# Nanobody substitutions at the surface of ThiS

The target was the bacterial sulfur carrier protein ThiS, and the starting binder was a nanobody of 118 residues. Every structure and outcome here reflects how a predictive model saw the interface, and none was measured at the bench.

Target sequence: MSAFFERMRVRYGQQEYEFSERMRVRALLEKLNVLPETVVVVRNEEIVTEDDWLDVEDEVELIRVVSGGFVGV

Starting nanobody: QVQLQESGGGLVQAGGSLRLSCAGSGRNPSIYLDAWFRQAPGKEREFVSSIAVETGKTVYRDSVKGRFTIARDNAANAVYLQMNSLKPEDTAVYYCAALDFRKGLAYWGQGTQVTVSS

A model of the two together, with the target as the first chain:
């Protein structure tokens, strides 16, 4: 039942994506052609790393790195 | 504009301790996570620890669990990283970060060097 509506939602700036399967963070970044050093990845309000899993129904935010460091946008 | 400044880095022998501080100014209400990252020369930036502003929930990379402790002092608007049992592989520039969910931006400090000698 829940799998019928399970989708991972990903936001990156103004862009939104949905995926129907789990994947590692690094796989997500590769699919979106995003360099890991330009973003911080947050899964359900927790920072995660390239080797962490993203599951269906997760809310994922790719947050661009700005100010005080190297510029991402 | 959010401004972050790290301090407390230095040279320490293996097994020693350091406490890093991150002073923040210009914080806005949509900052929801504070975090520490580190970067060694020639290596990619890596996550170290985070703390949620509202809940106080902490997250640590596996290699630092039990040795490092992140804490937030809301009254001082400051974030700390207590680093114990330091190892040479902890040598890096440490950066604090503040994440603004609504703006989709991560504010980043200038970094503080930590060097652990054997």
């Amino acid at each position: 039942m829940s799998a019928f509506f399970e989708r991972m939602r990903v936001r990156y700036g103004q862009q939104e994506y949905e995926f129907s399967e789990r994947m590692r963070v690094r796989a997500l970044l590769e699919k979106l052609n995003v360099l890991p050093e330009t973003v911080v990845v947050v899964r359900n309000e927790e920072i995660v790393t390239e080797d962490d899993w993203l599951d269906v129904e997760d809310e994922v935010e790719l947050i661009r790195v700005v100010s005080g460091g190297f510029v991402g946008v | 504009q959010v401004q972050l400044q790290e301090s407390g880095g230095g040279l320490v022998q293996a097994g020693g301790s350091l406490r890093l501080s991150c002073a923040g100014s210009g914080r806005n209400p949509s900052i929801y996570l504070d975090a520490w990252f580190r970067q060694a020369p020639g290596k990619e930036r890596e996550f170290v620890s985070s703390i949620a502003v509202e809940t106080g929930k902490t997250v640590y990379r596996d290699s630092v669990k039990g040795r490092f402790t992140i804490a937030r002092d809301n009254a001082a608007n400051a974030v700390y990283l207590q680093m114990n049992s330091l190892k040479p592989e902890d040598t890096a520039v440490y950066y604090c970060a503040a994440l603004d969910f609504r703006k989709g931006l991560a504010y980043w400090g200038q970094g503080t060097q930590v060097t652990v000698s054997s």

Numbering ran sequentially along each chain rather than by an antibody scheme. The nanobody's CDR3 lay along a target strand, with G104 and A106 making backbone hydrogen bonds to target R64. Binder F37, F47 and L99 covered a hydrophobic patch around target V40, I47 and I63, and binder K57 formed a salt bridge with target E46. Each mutant was built on and compared with the template, the best design up to that point.

## 1. L99V

In CDR3, L99 rested against target I47 and I63. With valine there, predicted affinity was about the same, and the starting design remained the template. The mutant could not be placed reliably, so its contacts were unknown.

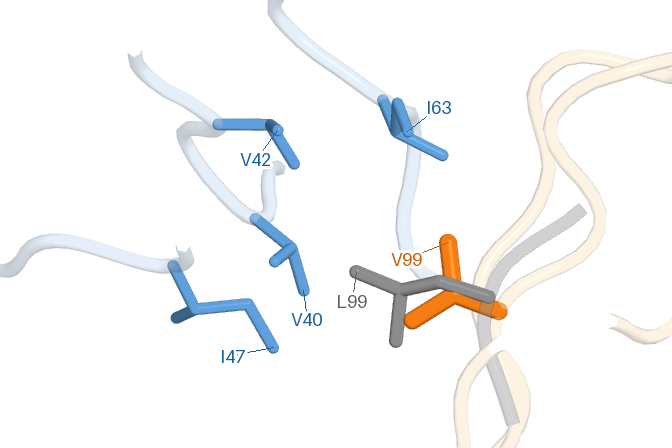
L99V near target V40, V42, I47 and I63, with the old side chain gray, the new one orange and target residues blue. These views use one predicted model apiece and draw its polar contacts as dashes; the description keeps to bonds found in a majority of the models.

## 2. F101R and L105E

Both substitutions fell in CDR3, where F101 grazed target E61 and L105 leaned on target V66. This mutant was a far better predicted binder and became the template.

R101 formed salt bridges with target E45 and E61, and its backbone hydrogen-bonded to target R11. E105 kept the V66 contact while pairing with target R64, and binder Y32 gained a hydrogen bond to target E61. Matching charges probably suited these sites better than hydrophobic side chains, though neither substitution was tested alone.

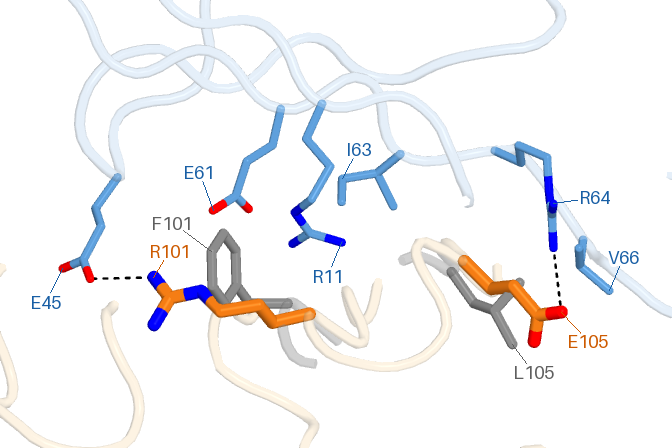
F101R and L105E with target R11, E45, E61, R64 and V66.

## 3. R101H

Histidine replaced the CDR3 arginine that bridged target E45 and E61 and bonded to target R11. Predicted affinity fell, so R101 stayed. H101 made only a hydrogen bond to target E61. Shorter and mostly neutral, histidine probably could not satisfy both carboxylates.

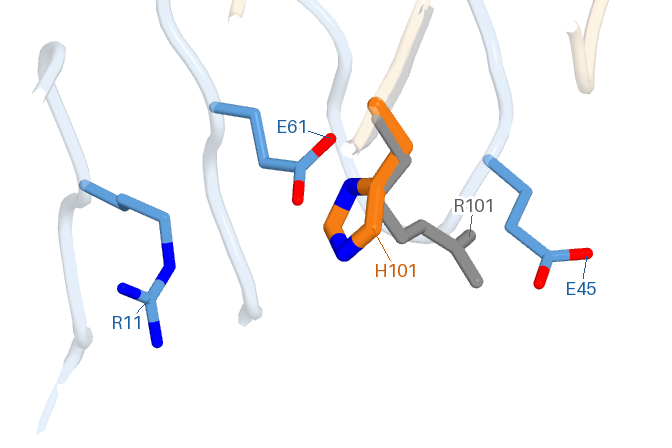
R101H beside target R11, E45 and E61.

## 4. Y32N and G104N

Y32 in CDR1 hydrogen-bonded to target E61, and G104 in CDR3 paired with the backbone of target R64. The mutant scored below the template and was set aside.

N32 had no lasting contact, and binder L33 lost target V42. N104 preserved the backbone bond and added packing against target G13 and I63. The losses in CDR1 may have outweighed these gains, but the two effects could not be separated.

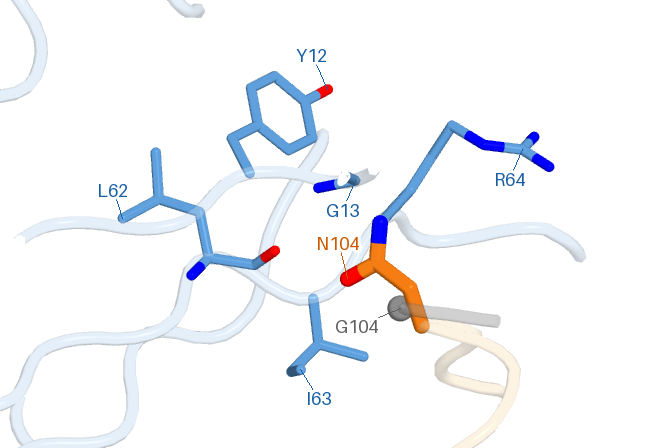
G104N among target G13, I63 and R64.

## 5. E54R and K57R

Neither E54 nor K57, both in CDR2, held a steady target contact in this template. Changing both to arginine was predicted to strengthen binding, and the pair was carried forward.

R57 formed a salt bridge with target E46, while R54 found no steady partner. The bridge may have helped, as may the more positive charge of a loop facing an acidic surface.

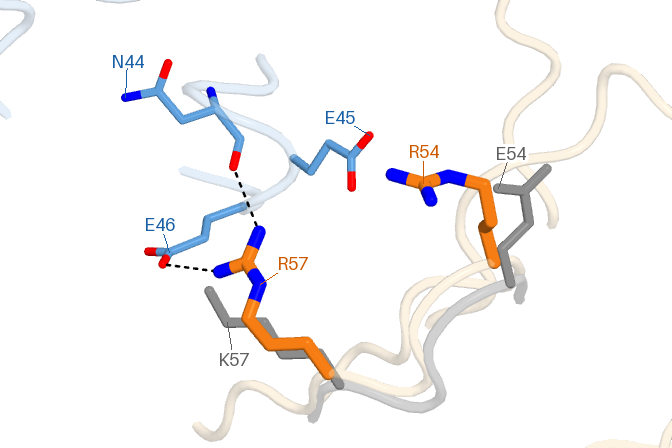
E54R and K57R near target N44, E45 and E46.

## 6. Y32I and L99T

Binder Y32 now lay against target V42, E45 and E61, still bonding to E61, while L99 touched target V40, I47 and I63. The mutant was a far poorer predicted binder and was dropped. No reliable pose emerged, so lost hydrogen bonding and weaker hydrophobic packing remained only plausible explanations.

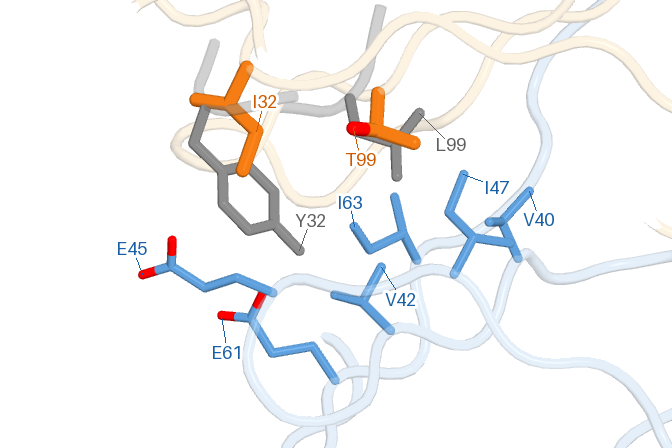
Y32I and L99T with target V40, V42, E45, I47, E61 and I63.

## 7. Y32R and R101K

Binder Y32 and R101 both engaged target E45 and E61, the arginine through salt bridges. Predicted affinity fell sharply, and the template stood.

R32 paired with target E45, and K101 retained both bridges. However, the pose shifted, and binder E105 lost its bridge to target R64. Complementary charge apparently was not enough without the original side-chain shapes.

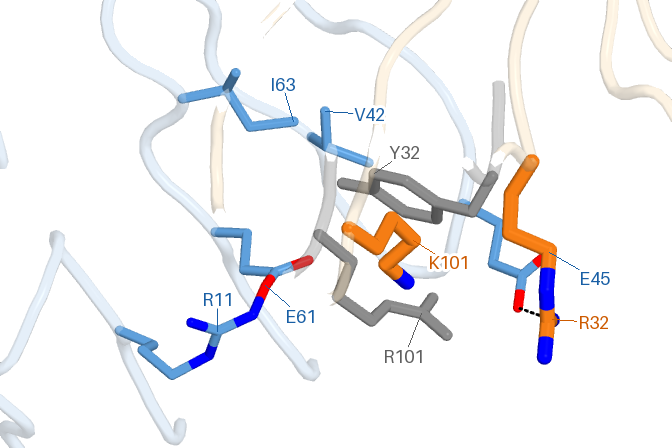
Y32R and R101K near target R11, V42, E45 and E61.

## 8. Y32W and L33W

These CDR1 neighbors both touched target V42 and E45, and Y32 also bonded to target E61. The double tryptophan mutant scored below the template and was not kept.

W33 reached further, to target I47 and I63, and bonded to the backbone of target E45, but W32 touched only E45. The binder shifted, its F37 and L99 lost target I47, and its R57 bridge broke. The larger rings probably displaced useful contacts.

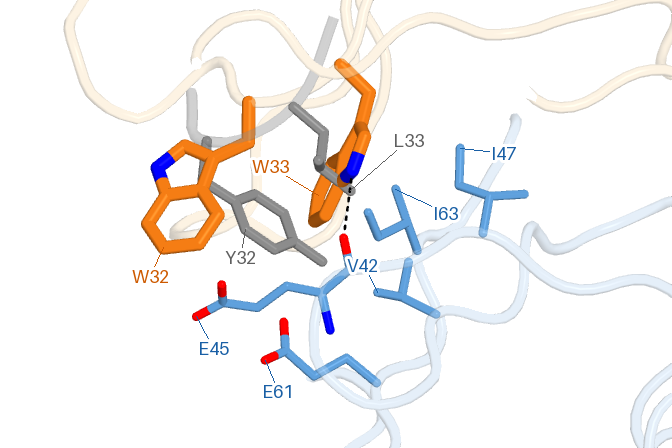
Y32W and L33W against target V42, E45, I47, E61 and I63.

## 9. L33F and E105Y

Binder L33 contacted target V42 and E45, while E105 paired with target R64 and touched V66. The substitutions were predicted to weaken binding greatly, and neither was retained.

F33 added contacts with target E46 and I47, but binder F37 lost I47 and Y32 lost some packing. Y105 lay against target R64 and V66 without a salt bridge. Crowding in CDR1 and the missing charge pair were both possible causes.

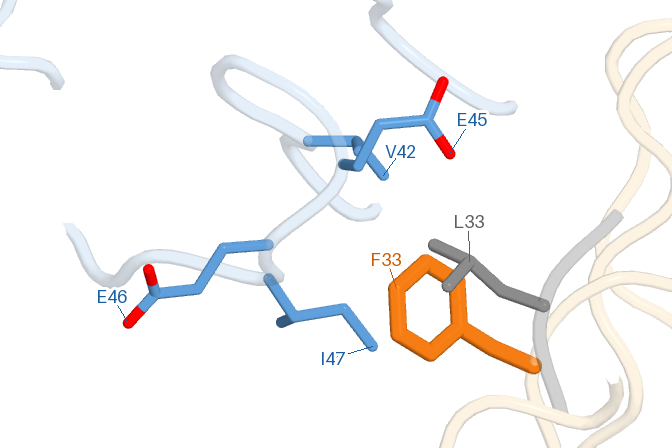
L33F beside target V42, E45, E46 and I47.

## 10. L33I and L99S

Between them, these binder leucines covered target V40, V42, E45, I47 and I63. The mutant scored far below the template and was discarded. It had no dependable pose to inspect, although a small polar serine would be expected to cover the hydrophobic patch poorly.

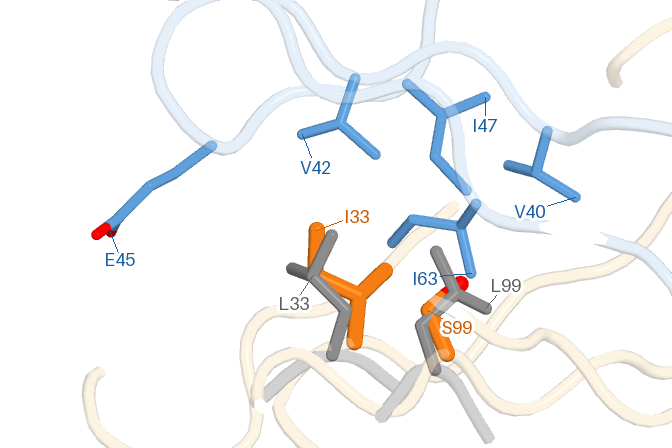
L33I and L99S with target V40, V42, E45, I47 and I63.

## 11. D100G and Y107K

In CDR3, D100 only brushed target I63, and Y107 rested on target V66. Predicted affinity dropped steeply, leaving the template unchanged. The mutant's placement was uncertain, so contacts could not explain the result. Glycine may have loosened the loop, or the tyrosine ring may have been missed.

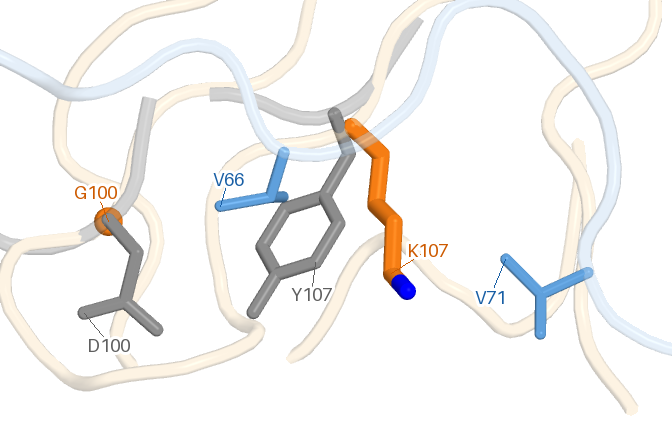
D100G and Y107K laid onto the template's pose, with target V66 and V71.

## 12. Y32W and S50G

Binder Y32 sat against target V42, E45 and E61, and S50 in CDR2 lightly touched target I47. This was a much poorer predicted binder and went no further. No trustworthy pose was obtained. Tryptophan lacks the tyrosine hydroxyl, a possible factor, but the effect of glycine was unresolved.

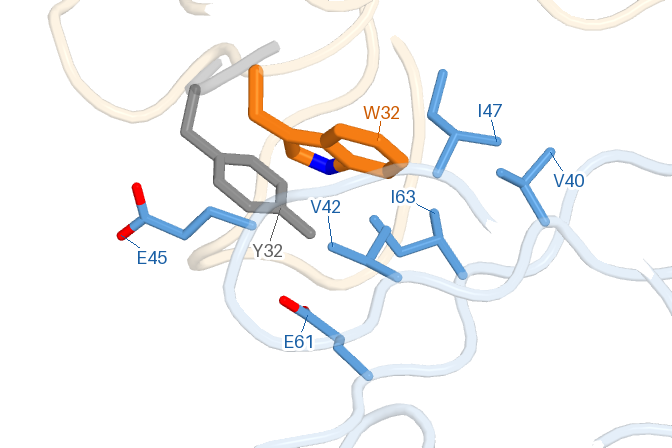
Y32W near target V42, E45, I47 and E61.

## 13. L99V

This substitution recurred on a template in which L99 contacted target V40, I47 and I63. It was predicted to weaken binding severely, so leucine stayed.

V99 reached only target I63. Binder Y32 also lost its packing against target E61, and R101 its bond to target R11. Since the same change had been neutral in the starting design, leucine's extra reach seemed to matter once those surrounding contacts had formed.

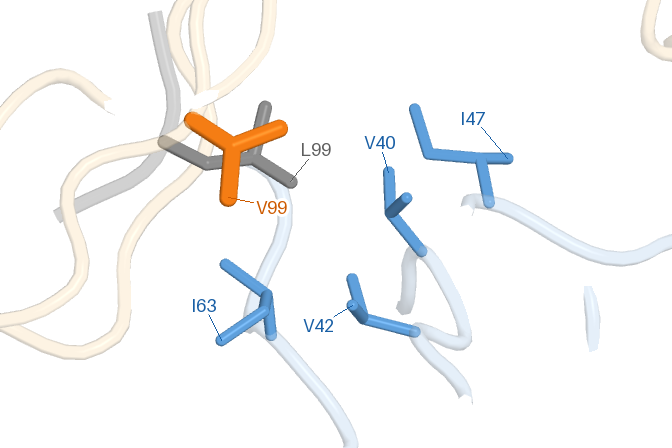
L99V among target V40, V42, I47 and I63.

## 14. D100E and R101Y

Binder D100 made marginal contact with target I63, whereas R101 bridged target E45 and E61. The mutant scored far below the template and was rejected.

Neither new residue held a steady contact, and binder Y32 lost its hold on target E61. As with histidine, losing the positive charge at 101 probably unsettled this polar cluster, though D100E may have contributed.

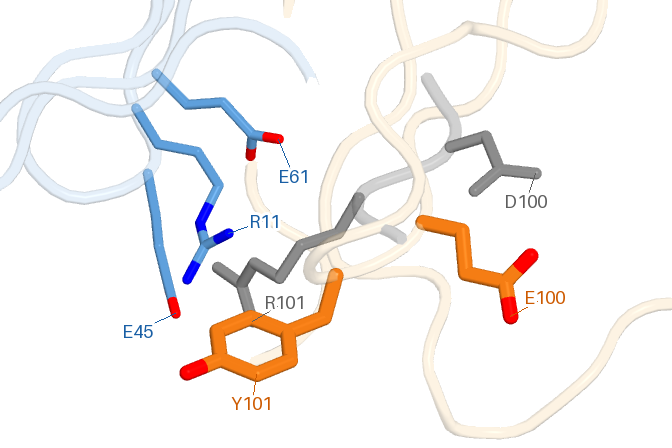
D100E and R101Y with target R11, E45 and E61.

## 15. R57H and L99F

Binder R57 paired with target E46, and L99 sat on target V40, I47 and I63. Predicted affinity fell a long way, and the template was kept.

H57 touched target E46 without a salt bridge. F99 retained leucine's partners, but the pose moved, and binder Y32 and R101 lost their bonds to target E61. The lost charge, the bulkier ring or both could have been responsible.

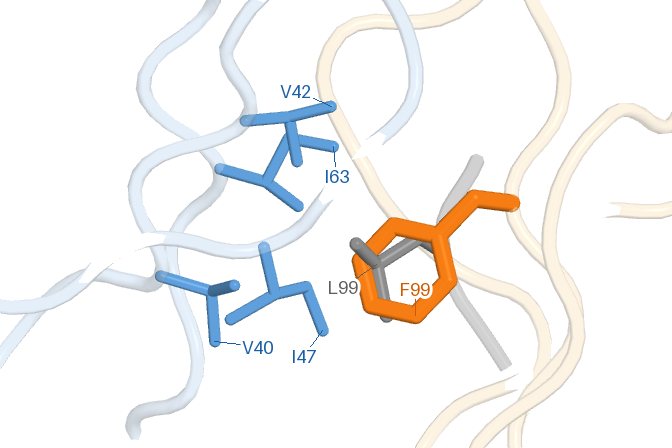
L99F against target V40, V42, I47 and I63.

## 16. V59K

V59 in CDR2 lay against target E46. Lysine there gave a better predicted binder, which became the template.

K59 kept that packing and added a salt bridge to target E46 and a hydrogen bond to the backbone of target I47. Binder R54 also paired with target E45. These gains apparently outweighed the nearby like charge of target R43 and the loss of contacts from binder Y107 and W108 to target V66 and S67.

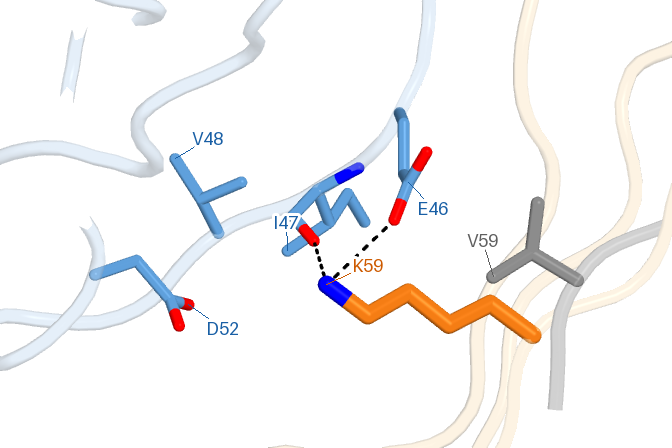
V59K beside target E46, I47, V48 and D52.

## The resulting design

Mutant 16 was the best design overall, carrying E54R, K57R, V59K, F101R and L105E. It was a far better predicted binder than the start, with a confidently modelled interface.

Final nanobody: QVQLQESGGGLVQAGGSLRLSCAGSGRNPSIYLDAWFRQAPGKEREFVSSIAVRTGRTKYRDSVKGRFTIARDNAANAVYLQMNSLKPEDTAVYYCAALDRRKGEAYWGQGTQVTVSS

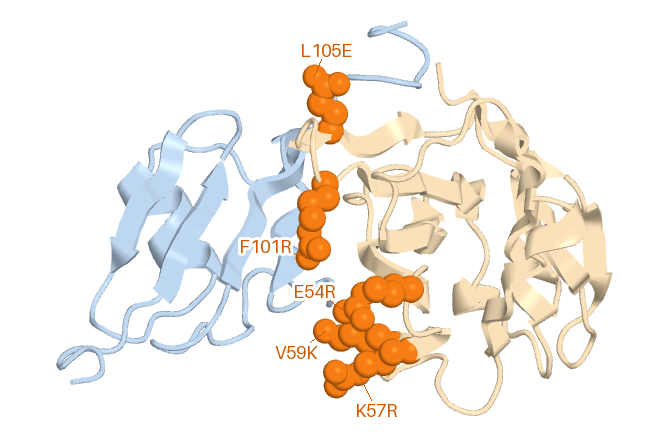
The final complex, with the target pale blue, the binder pale orange and side chains that differ from the start as orange spheres.

## What ThiS wanted from a binder

The predictions favored a closely fitted hydrophobic center bordered by complementary charges. Binder F37, F47 and L99 covered the patch at target V40, I47 and I63, while G104 and A106 paired with the backbone of target R64. Around them, the preferred arrangement placed arginine at 101 between target E45 and E61, long basic side chains at 54, 57 and 59 toward target E45 and E46, and glutamate at 105 opposite target R64. In CDR1, tyrosine at 32 supplied both packing and a hydrogen bond, with leucine beside it at 33.

The predictions disfavored removing the charge at 101 or shortening L99 once the surrounding contacts were in place. Mutants that replaced Y32, or put aromatic rings at 33 or 99, also scored lower, although each carried a second substitution. New local contacts tended not to raise predicted affinity when they shifted the pose or disturbed the network around target E61.